The target is a bacterial NERD domain-containing protein, possibly just one domain of it.

Target sequence: MNETFITLSINKFLSENNYEVIQCIPPGGQGGIYYSLKNNIIYPDIICLKDKILYIGENKTLFNESDEKKLIELSNEESLFEKSQKIVDNFLKSKNKPHEKINDIKFFLGFSSSSKKQSNVHINILVENNGKVLLKN

Starting minibinder: MEEEEKKVEEYEKKIKELLKKIKELLKKGKKIKPEKAAQASYRRNKIKFLLKQIEEAKEEGKLNEEFLENFIKAAEEFIKFLEELIEEQKKQ

Here is the predicted structure of the unmutated complex.
């Protein structure tokens, strides 16, 4: 199971469950929507919206502690909510949809269900070999 | 309507009480572990953001129960987080 399969499986799951996918960047992709941190730049693999909650995710083949820490740093960022609202505003405008205020931001890590480790902080999205997706909090 | 205005006043009083409680709890929580500090920062930033939404909605004449309930839920969750943090500090 590779990272591309994981990213595409999660994207399919999100699309099928009424998430509006704003960004989905497969491995090796460049550019896209990003967040600037003090000493870092984060390009989320997936950004999606459902029920006024913005979801920001990073995907790897197996649980990746570095990604977990990057998302924790992002969650701590003072500008997180304002930047996120702007991302949602631009997305909705591009789709000719009404303006919508987000009320929460959640983070996830996507990886194989075979991983021995999971996050205790973020949402875990597990992908099985057949492409089935399981959500763990 | 007069009933709707009274309900908004009740929510606003509740919000004021919650903000006061959060301020008191933040004064008690002096030394926060690094992993808990990130959660506290996120929750504080969320409260600021939701409060700004309420203020903007009020100015635009679009304030409704959903904005108020979103804030109250987040504030109560933050209070619970702070109370648990303070209790952990007492047991050490």
């Amino acid at each position: 199971m590779n990272e591309t399969f994981i990213t595409l499986s999660i994207n399919k799951f999100l699309s099928e469950n009424n998430y509006e996918v704003i960004q989905c960047i497969p491995p090796g992709g460049q550019g896209g929507i990003y967040y600037s941190l003090k000493n870092n730049i984060i390009y989320p693999d997936i950004i999606c919206l459902k029920d006024k909650i913005l979801y920001i995710g990073e995907n790897k083949t197996l649980f990746n502690e570095s990604d977990e820490k990057k998302l924790i740093e992002l969650s701590n960022e003072e500008s997180l909510f304002e930047k996120s609202q702007k991302i949602v505003d631009n997305f909705l405008k591009s789709k000719n949809k009404p303006h919508e205020k987000i009320n929460d931001i959640k983070f996830f890590l996507g990886f194989s269900s075979s991983s021995k480790k999971q996050s205790n902080v973020h949402i875990n999205i597990l992908v099985e070999n057949n492409g089935k997706v399981l959500l763990k909090n | 309507m007069e009933e709707e205005e009274k309900k908004v006043e009740e929510y606003e009083k509740k919000i004021k009480e919650l903000l006061k409680k959060i301020k008191e709890l933040l004064k008690k929580g002096k030394k926060i572990k690094p992993e808990k500090a990130a959660q506290a920062s996120y929750r504080r930033n969320k409260i600021k953001f939701l409060l700004k939404q309420i203020e903007e909605a009020k100015e635009e004449g679009k304030l409704n129960e959903e904005f108020l309930e979103n804030f109250i839920k987040a504030a109560e969750e933050f209070i619970k987080f702070l109370e648990e943090l303070i209790e952990e500090q007492k047991k050490q």

All structures and mutation effects here are inferred from computer predictions, not measured.

The starting design is the first template. Its Tyr42, in helix 2, rests against target Ser75, Leu80 and Phe81 and hydrogen-bonds to Asp104 and the Ile105 backbone. Is Y42R favourable or unfavourable for binding?

Prediction: Strongly unfavourable. No reliable complex emerges. Flexible, charged arginine probably cannot replace a ring that combines nonpolar packing with hydrogen bonding.

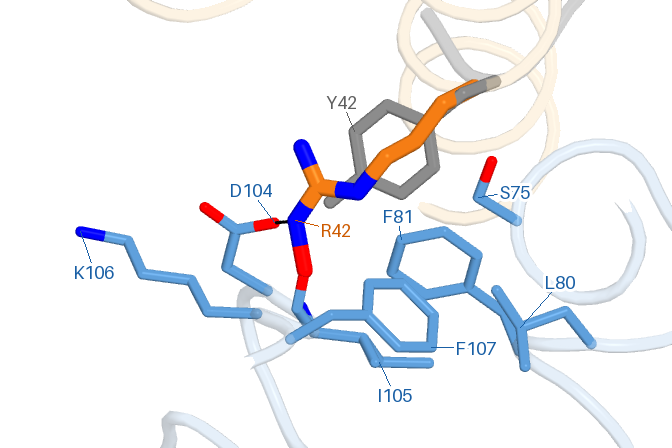
Y42R near target Leu80, Phe81 and Asp104, with the old side chain gray, the new one orange and target residues blue. Only one of the repeated predictions is pictured each time, with dashes for its possible hydrogen bonds; only those that persist from model to model count as bonds in the text.

In binder helix 3, Glu66 forms a salt bridge with target Lys52, and Phe67 lies against target Lys101. How does binding shift, if at all, with E66H and F67Y?

Prediction: Downward. His66 holds no steady contact, and Tyr67 only grazes Lys101. Losing the charge pair may contribute, though either mutation could be responsible.

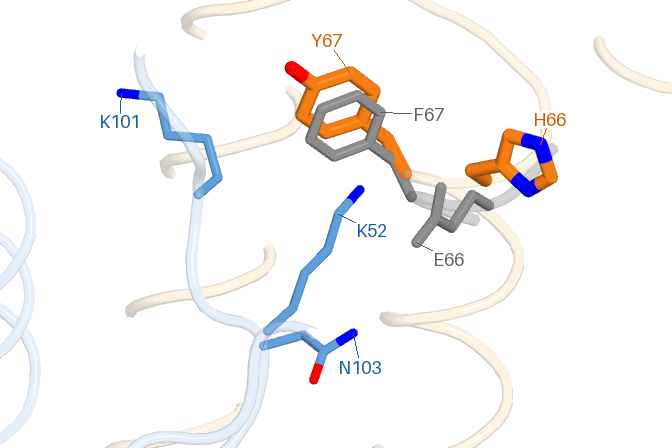
E66H and F67Y near target Lys52, Lys101 and Asn103.

Binder Gln53, in helix 2, touches target Lys101 and hydrogen-bonds to the Ile102 backbone. How does a mutant combining Q53W with Y42V, at the tyrosine beside target Phe81, rank against the template?

Prediction: Far below it, with no dependable pose. Valine lacks tyrosine's reach and hydroxyl, a plausible cause, but bulky Trp53 may also interfere.

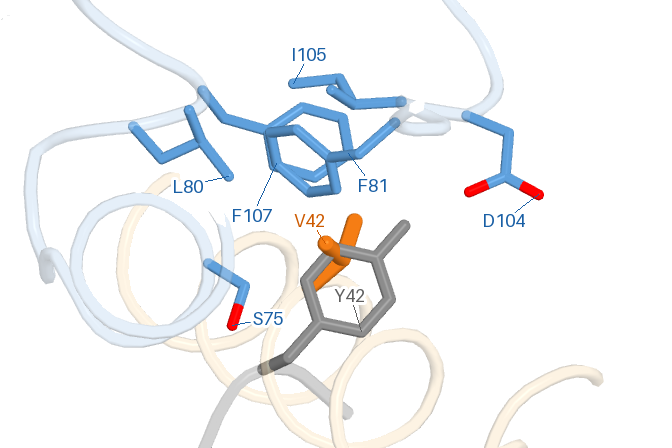
Y42V near target Leu80, Phe81 and Asp104.

Binder Phe49, in helix 2, nestles against target Phe81, Gln85 and Ile102. Is F49H favourable for binding?

Prediction: Unfavourable. His49 still meets Phe81 and hydrogen-bonds to the Ile102 backbone, but stops packing against Gln85 and Ile102. Binder Tyr42 gains packing with target Ile105, while binder Lys52 loses its salt bridge to Glu82 and binder Phe67 leaves Lys101. A smaller, more polar ring seems to fill this site less well.

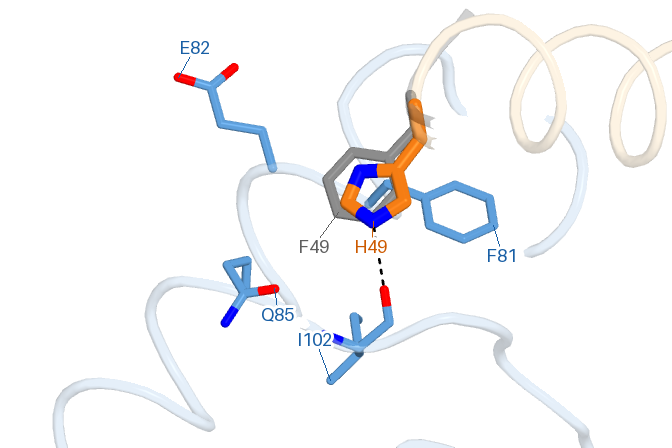
F49H near target Phe81, Gln85 and Ile102.

Binder Lys46, in helix 2, leans on target Phe81 and Asp104, forming a salt bridge with the latter. Ile22, in helix 1, has no steady target contact. How does binding shift with I22V and K46R?

Prediction: Upward, and this mutant becomes the template. Arg46 keeps lysine's contacts and adds hydrogen bonds to target Asn103 and its backbone. Val22 stays off the interface, so arginine's broad, donor-rich tip is the likelier explanation, although neither mutation is tested alone.

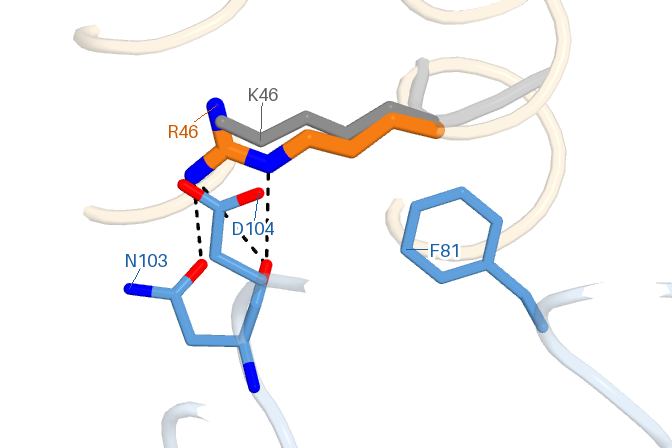
K46R near target Phe81, Asn103 and Asp104.

Binder Asn70, in helix 3, touches target Asn103. Where does N70H rank when paired with F49E, which replaces the ring against target Phe81 and Ile102?

Prediction: Far below the template. The binder has no convincing placement. A carboxylate among nonpolar groups and near target Glu82 is probably costly, though His70's share is unknown.

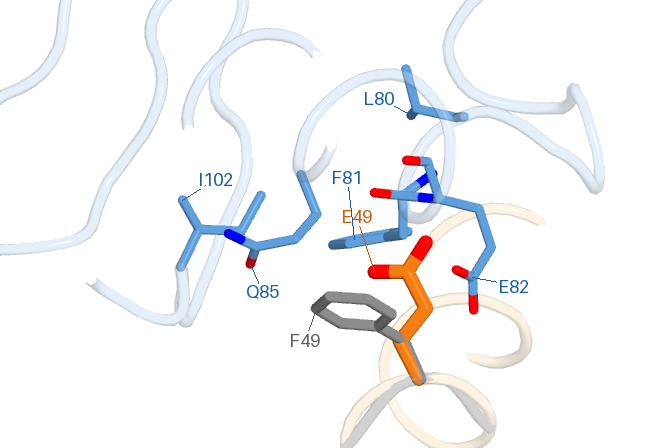
F49E, laid onto the earlier design's pose, near target Phe81, Glu82 and Ile102.

Binder Arg46 now engages target Phe81, Asn103 and Asp104, while Glu88, in helix 3, has no lasting contact. Are R46N and E88K together favourable for binding?

Prediction: Strongly unfavourable, leaving the pose uncertain. Short, neutral asparagine cannot form the salt bridge, making it the likelier cause.

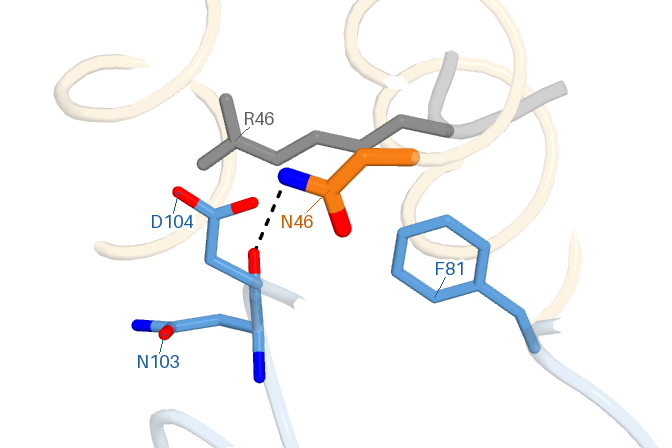
R46N near target Phe81, Asn103 and Asp104.

Binder Glu35, in helix 2, makes no steady contact with the target. Does binding shift with E35T?

Prediction: It stays about the same, and the template is kept. Thr35 also stays clear of the target, which probably explains the tolerance.

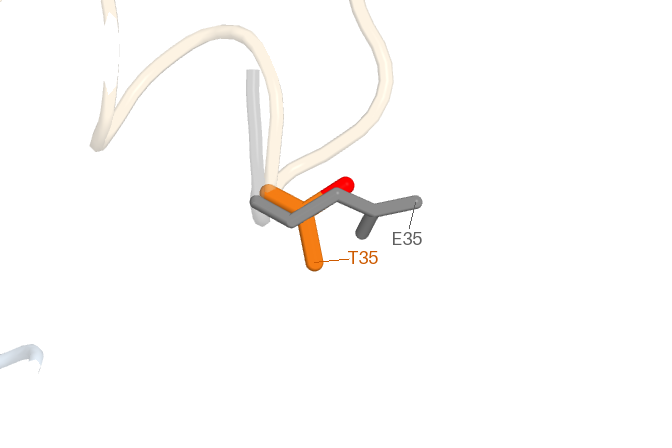
E35T, with no target residue close enough to draw.

Binder Ala38, in helix 2, brushes target Ile72 and Asn76, and binder Asn70 rests on Asn103. How does the A38T, N70Q mutant rank?

Prediction: Far below the template. Thr38 packs more fully against Ile72 and Asn76, while Gln70 only skims target Lys52 and Asn103. These contacts neither explain so large a drop nor single out a mutation.

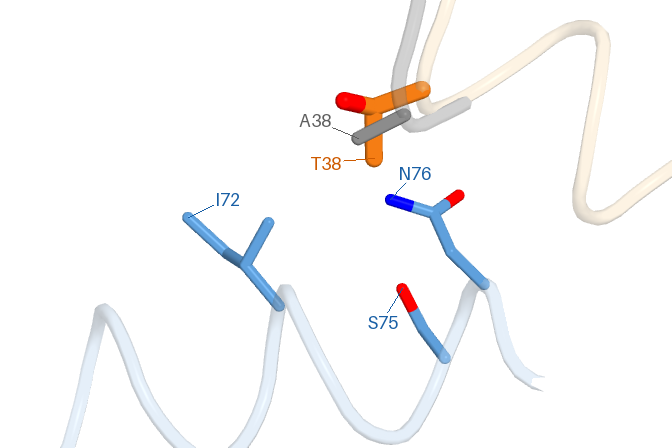
A38T near target Ile72, Ser75 and Asn76.

Binder Glu66 pairs with target Lys52. Is E66Q favourable or unfavourable for binding?

Prediction: Unfavourable. Gln66 keeps no steady contact. Glutamine retains glutamate's size without its charge, so the salt bridge appears to matter, consistent with the earlier mutant containing His66.

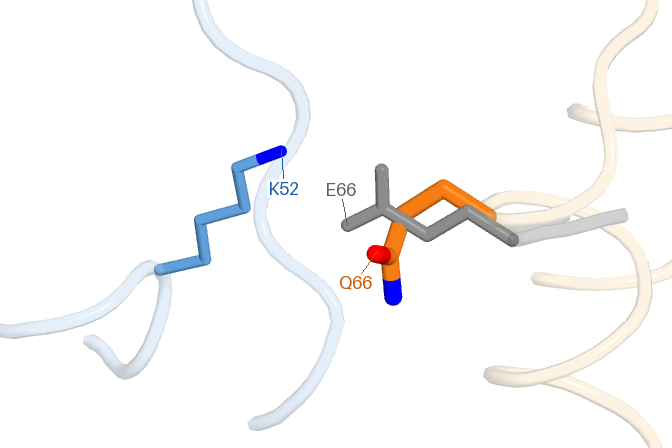
E66Q near target Lys52.

Binder Ser41, in helix 2, only lightly touches target Asn76 in this template. How does binding shift when S41T accompanies R46N, at the arginine paired with target Asp104?

Prediction: Sharply downward, with no trustworthy pose. Losing arginine could account for this, so little can be learned about Thr41.

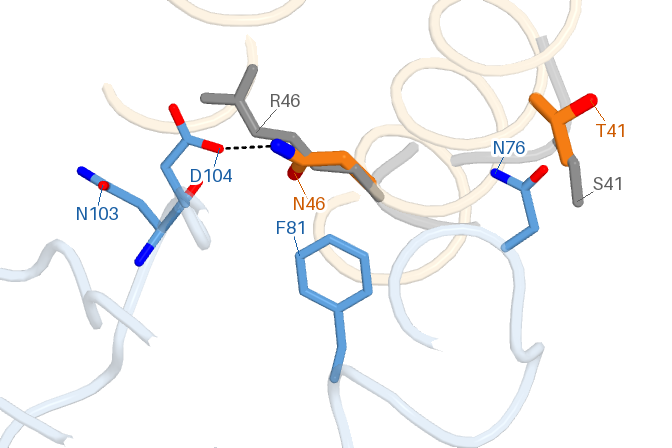
S41T and R46N near target Asn76, Phe81, Asn103 and Asp104.

How does S41I, at that same serine skimming target Asn76, rank against the template?

Prediction: Above it, and S41I is carried forward. Ile41 packs against Asn76, and the backbone of binder Ala38 gains a hydrogen bond to that residue, while binder Asn45 loses one to its backbone. The larger nonpolar side chain probably fits this edge more snugly.

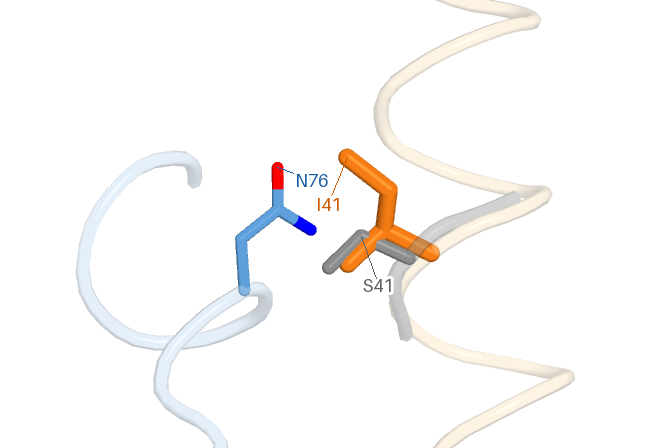
S41I near target Asn76.

In the new template, Arg46 still contacts target Phe81, Asn103 and Asp104. Is R46N alone favourable for binding?

Prediction: Strongly unfavourable. No reliable arrangement is found. This mutation is damaging by itself, suggesting that it largely explains both earlier double mutants containing it.

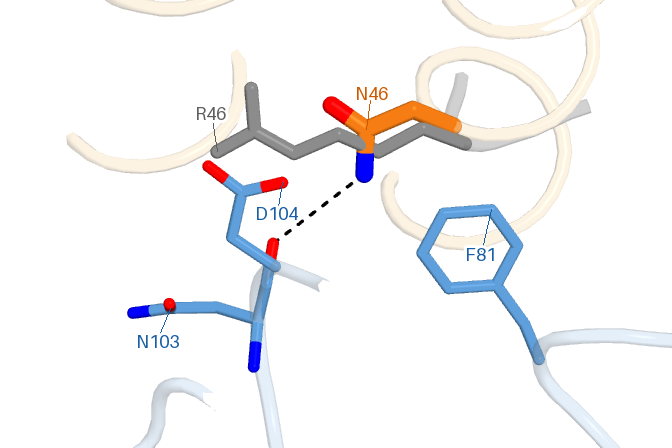
R46N near target Phe81, Asn103 and Asp104.

How does binding shift with R46V, which puts a nonpolar residue in place of that arginine beside target Phe81 and Asp104?

Prediction: Steeply downward, again without a settled pose. Valine and asparagine are both short and uncharged, so this position seems to need the length and positive charge that lysine and arginine share.

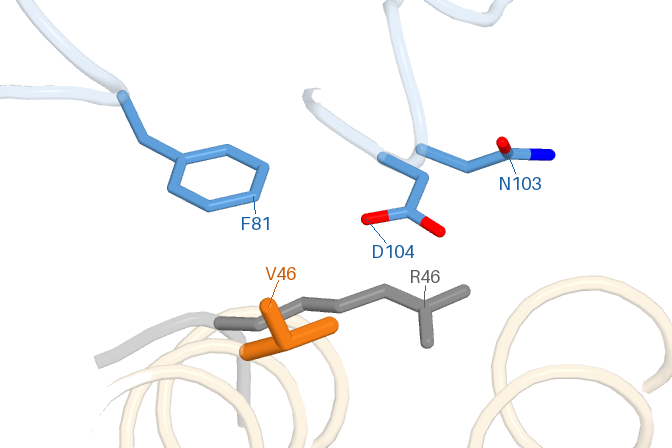
R46V near target Phe81, Asn103 and Asp104.

Binder Phe49 still lies against target Phe81, Gln85 and Ile102. Where does F49L rank?

Prediction: Far below the template, with no credible pose. Hydrophobicity alone appears insufficient. Histidine retained a pose on an earlier template, which suggests that a flat aromatic ring matters here.

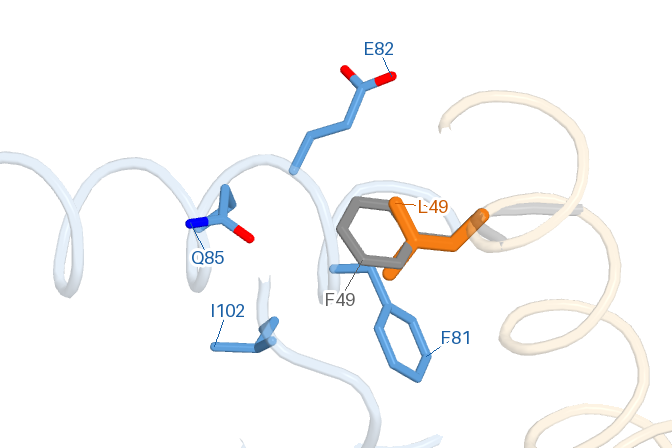
F49L, laid onto the earlier design's pose, near target Phe81, Gln85 and Ile102.

Neighbouring binder Leu50 makes glancing contact with target Ile102 and Asn103. Is L50E favourable for binding when combined with F49L, at the ring beside target Phe81?

Prediction: The pair is strongly unfavourable, and its placement is unresolved. F49L already has this effect alone, so Glu50 cannot be judged.

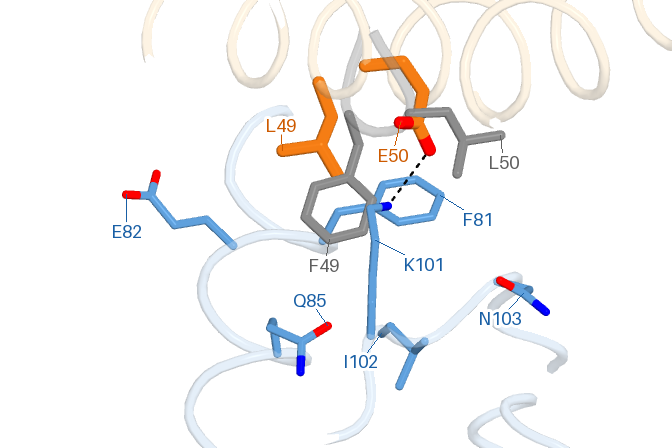
F49L and L50E near target Phe81, Ile102 and Asn103.

The best design carries I22V, S41I and K46R. It has a confidently modelled interface and is predicted to bind far better than the starting design.

Final sequence: MEEEEKKVEEYEKKIKELLKKVKELLKKGKKIKPEKAAQAIYRRNRIKFLLKQIEEAKEEGKLNEEFLENFIKAAEEFIKFLEELIEEQKKQ

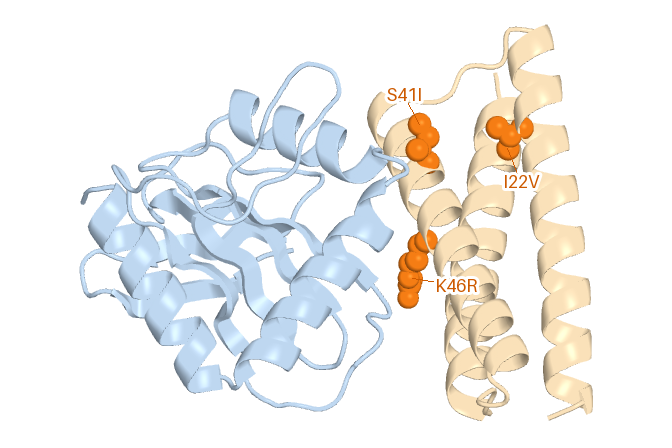
The final complex, with the target pale blue, the binder pale orange and side chains that differ from the start as orange spheres.

The predictions favour a binder whose helix 2 covers target Phe81 and the stretch from Ile102 to Ile105. Binder positions 42, 46 and 49 appear to carry the interface. They favour tyrosine at 42 for packing and hydrogen bonding, a long positive side chain at 46, probably best arginine, for target Asn103 and Asp104, and phenylalanine at 49 against target Phe81, Gln85 and Ile102.

At the edges, they favour isoleucine at binder position 41 against target Asn76 and a negative charge at 66 opposite target Lys52. Binder Gln53 and Asn70 change only in double mutants, so their importance remains uncertain, while position 35 tolerates threonine. The predictions argue against removing the aromatic rings at 42 or 49, making 49 more polar, placing a short neutral residue at 46, or neutralising 66.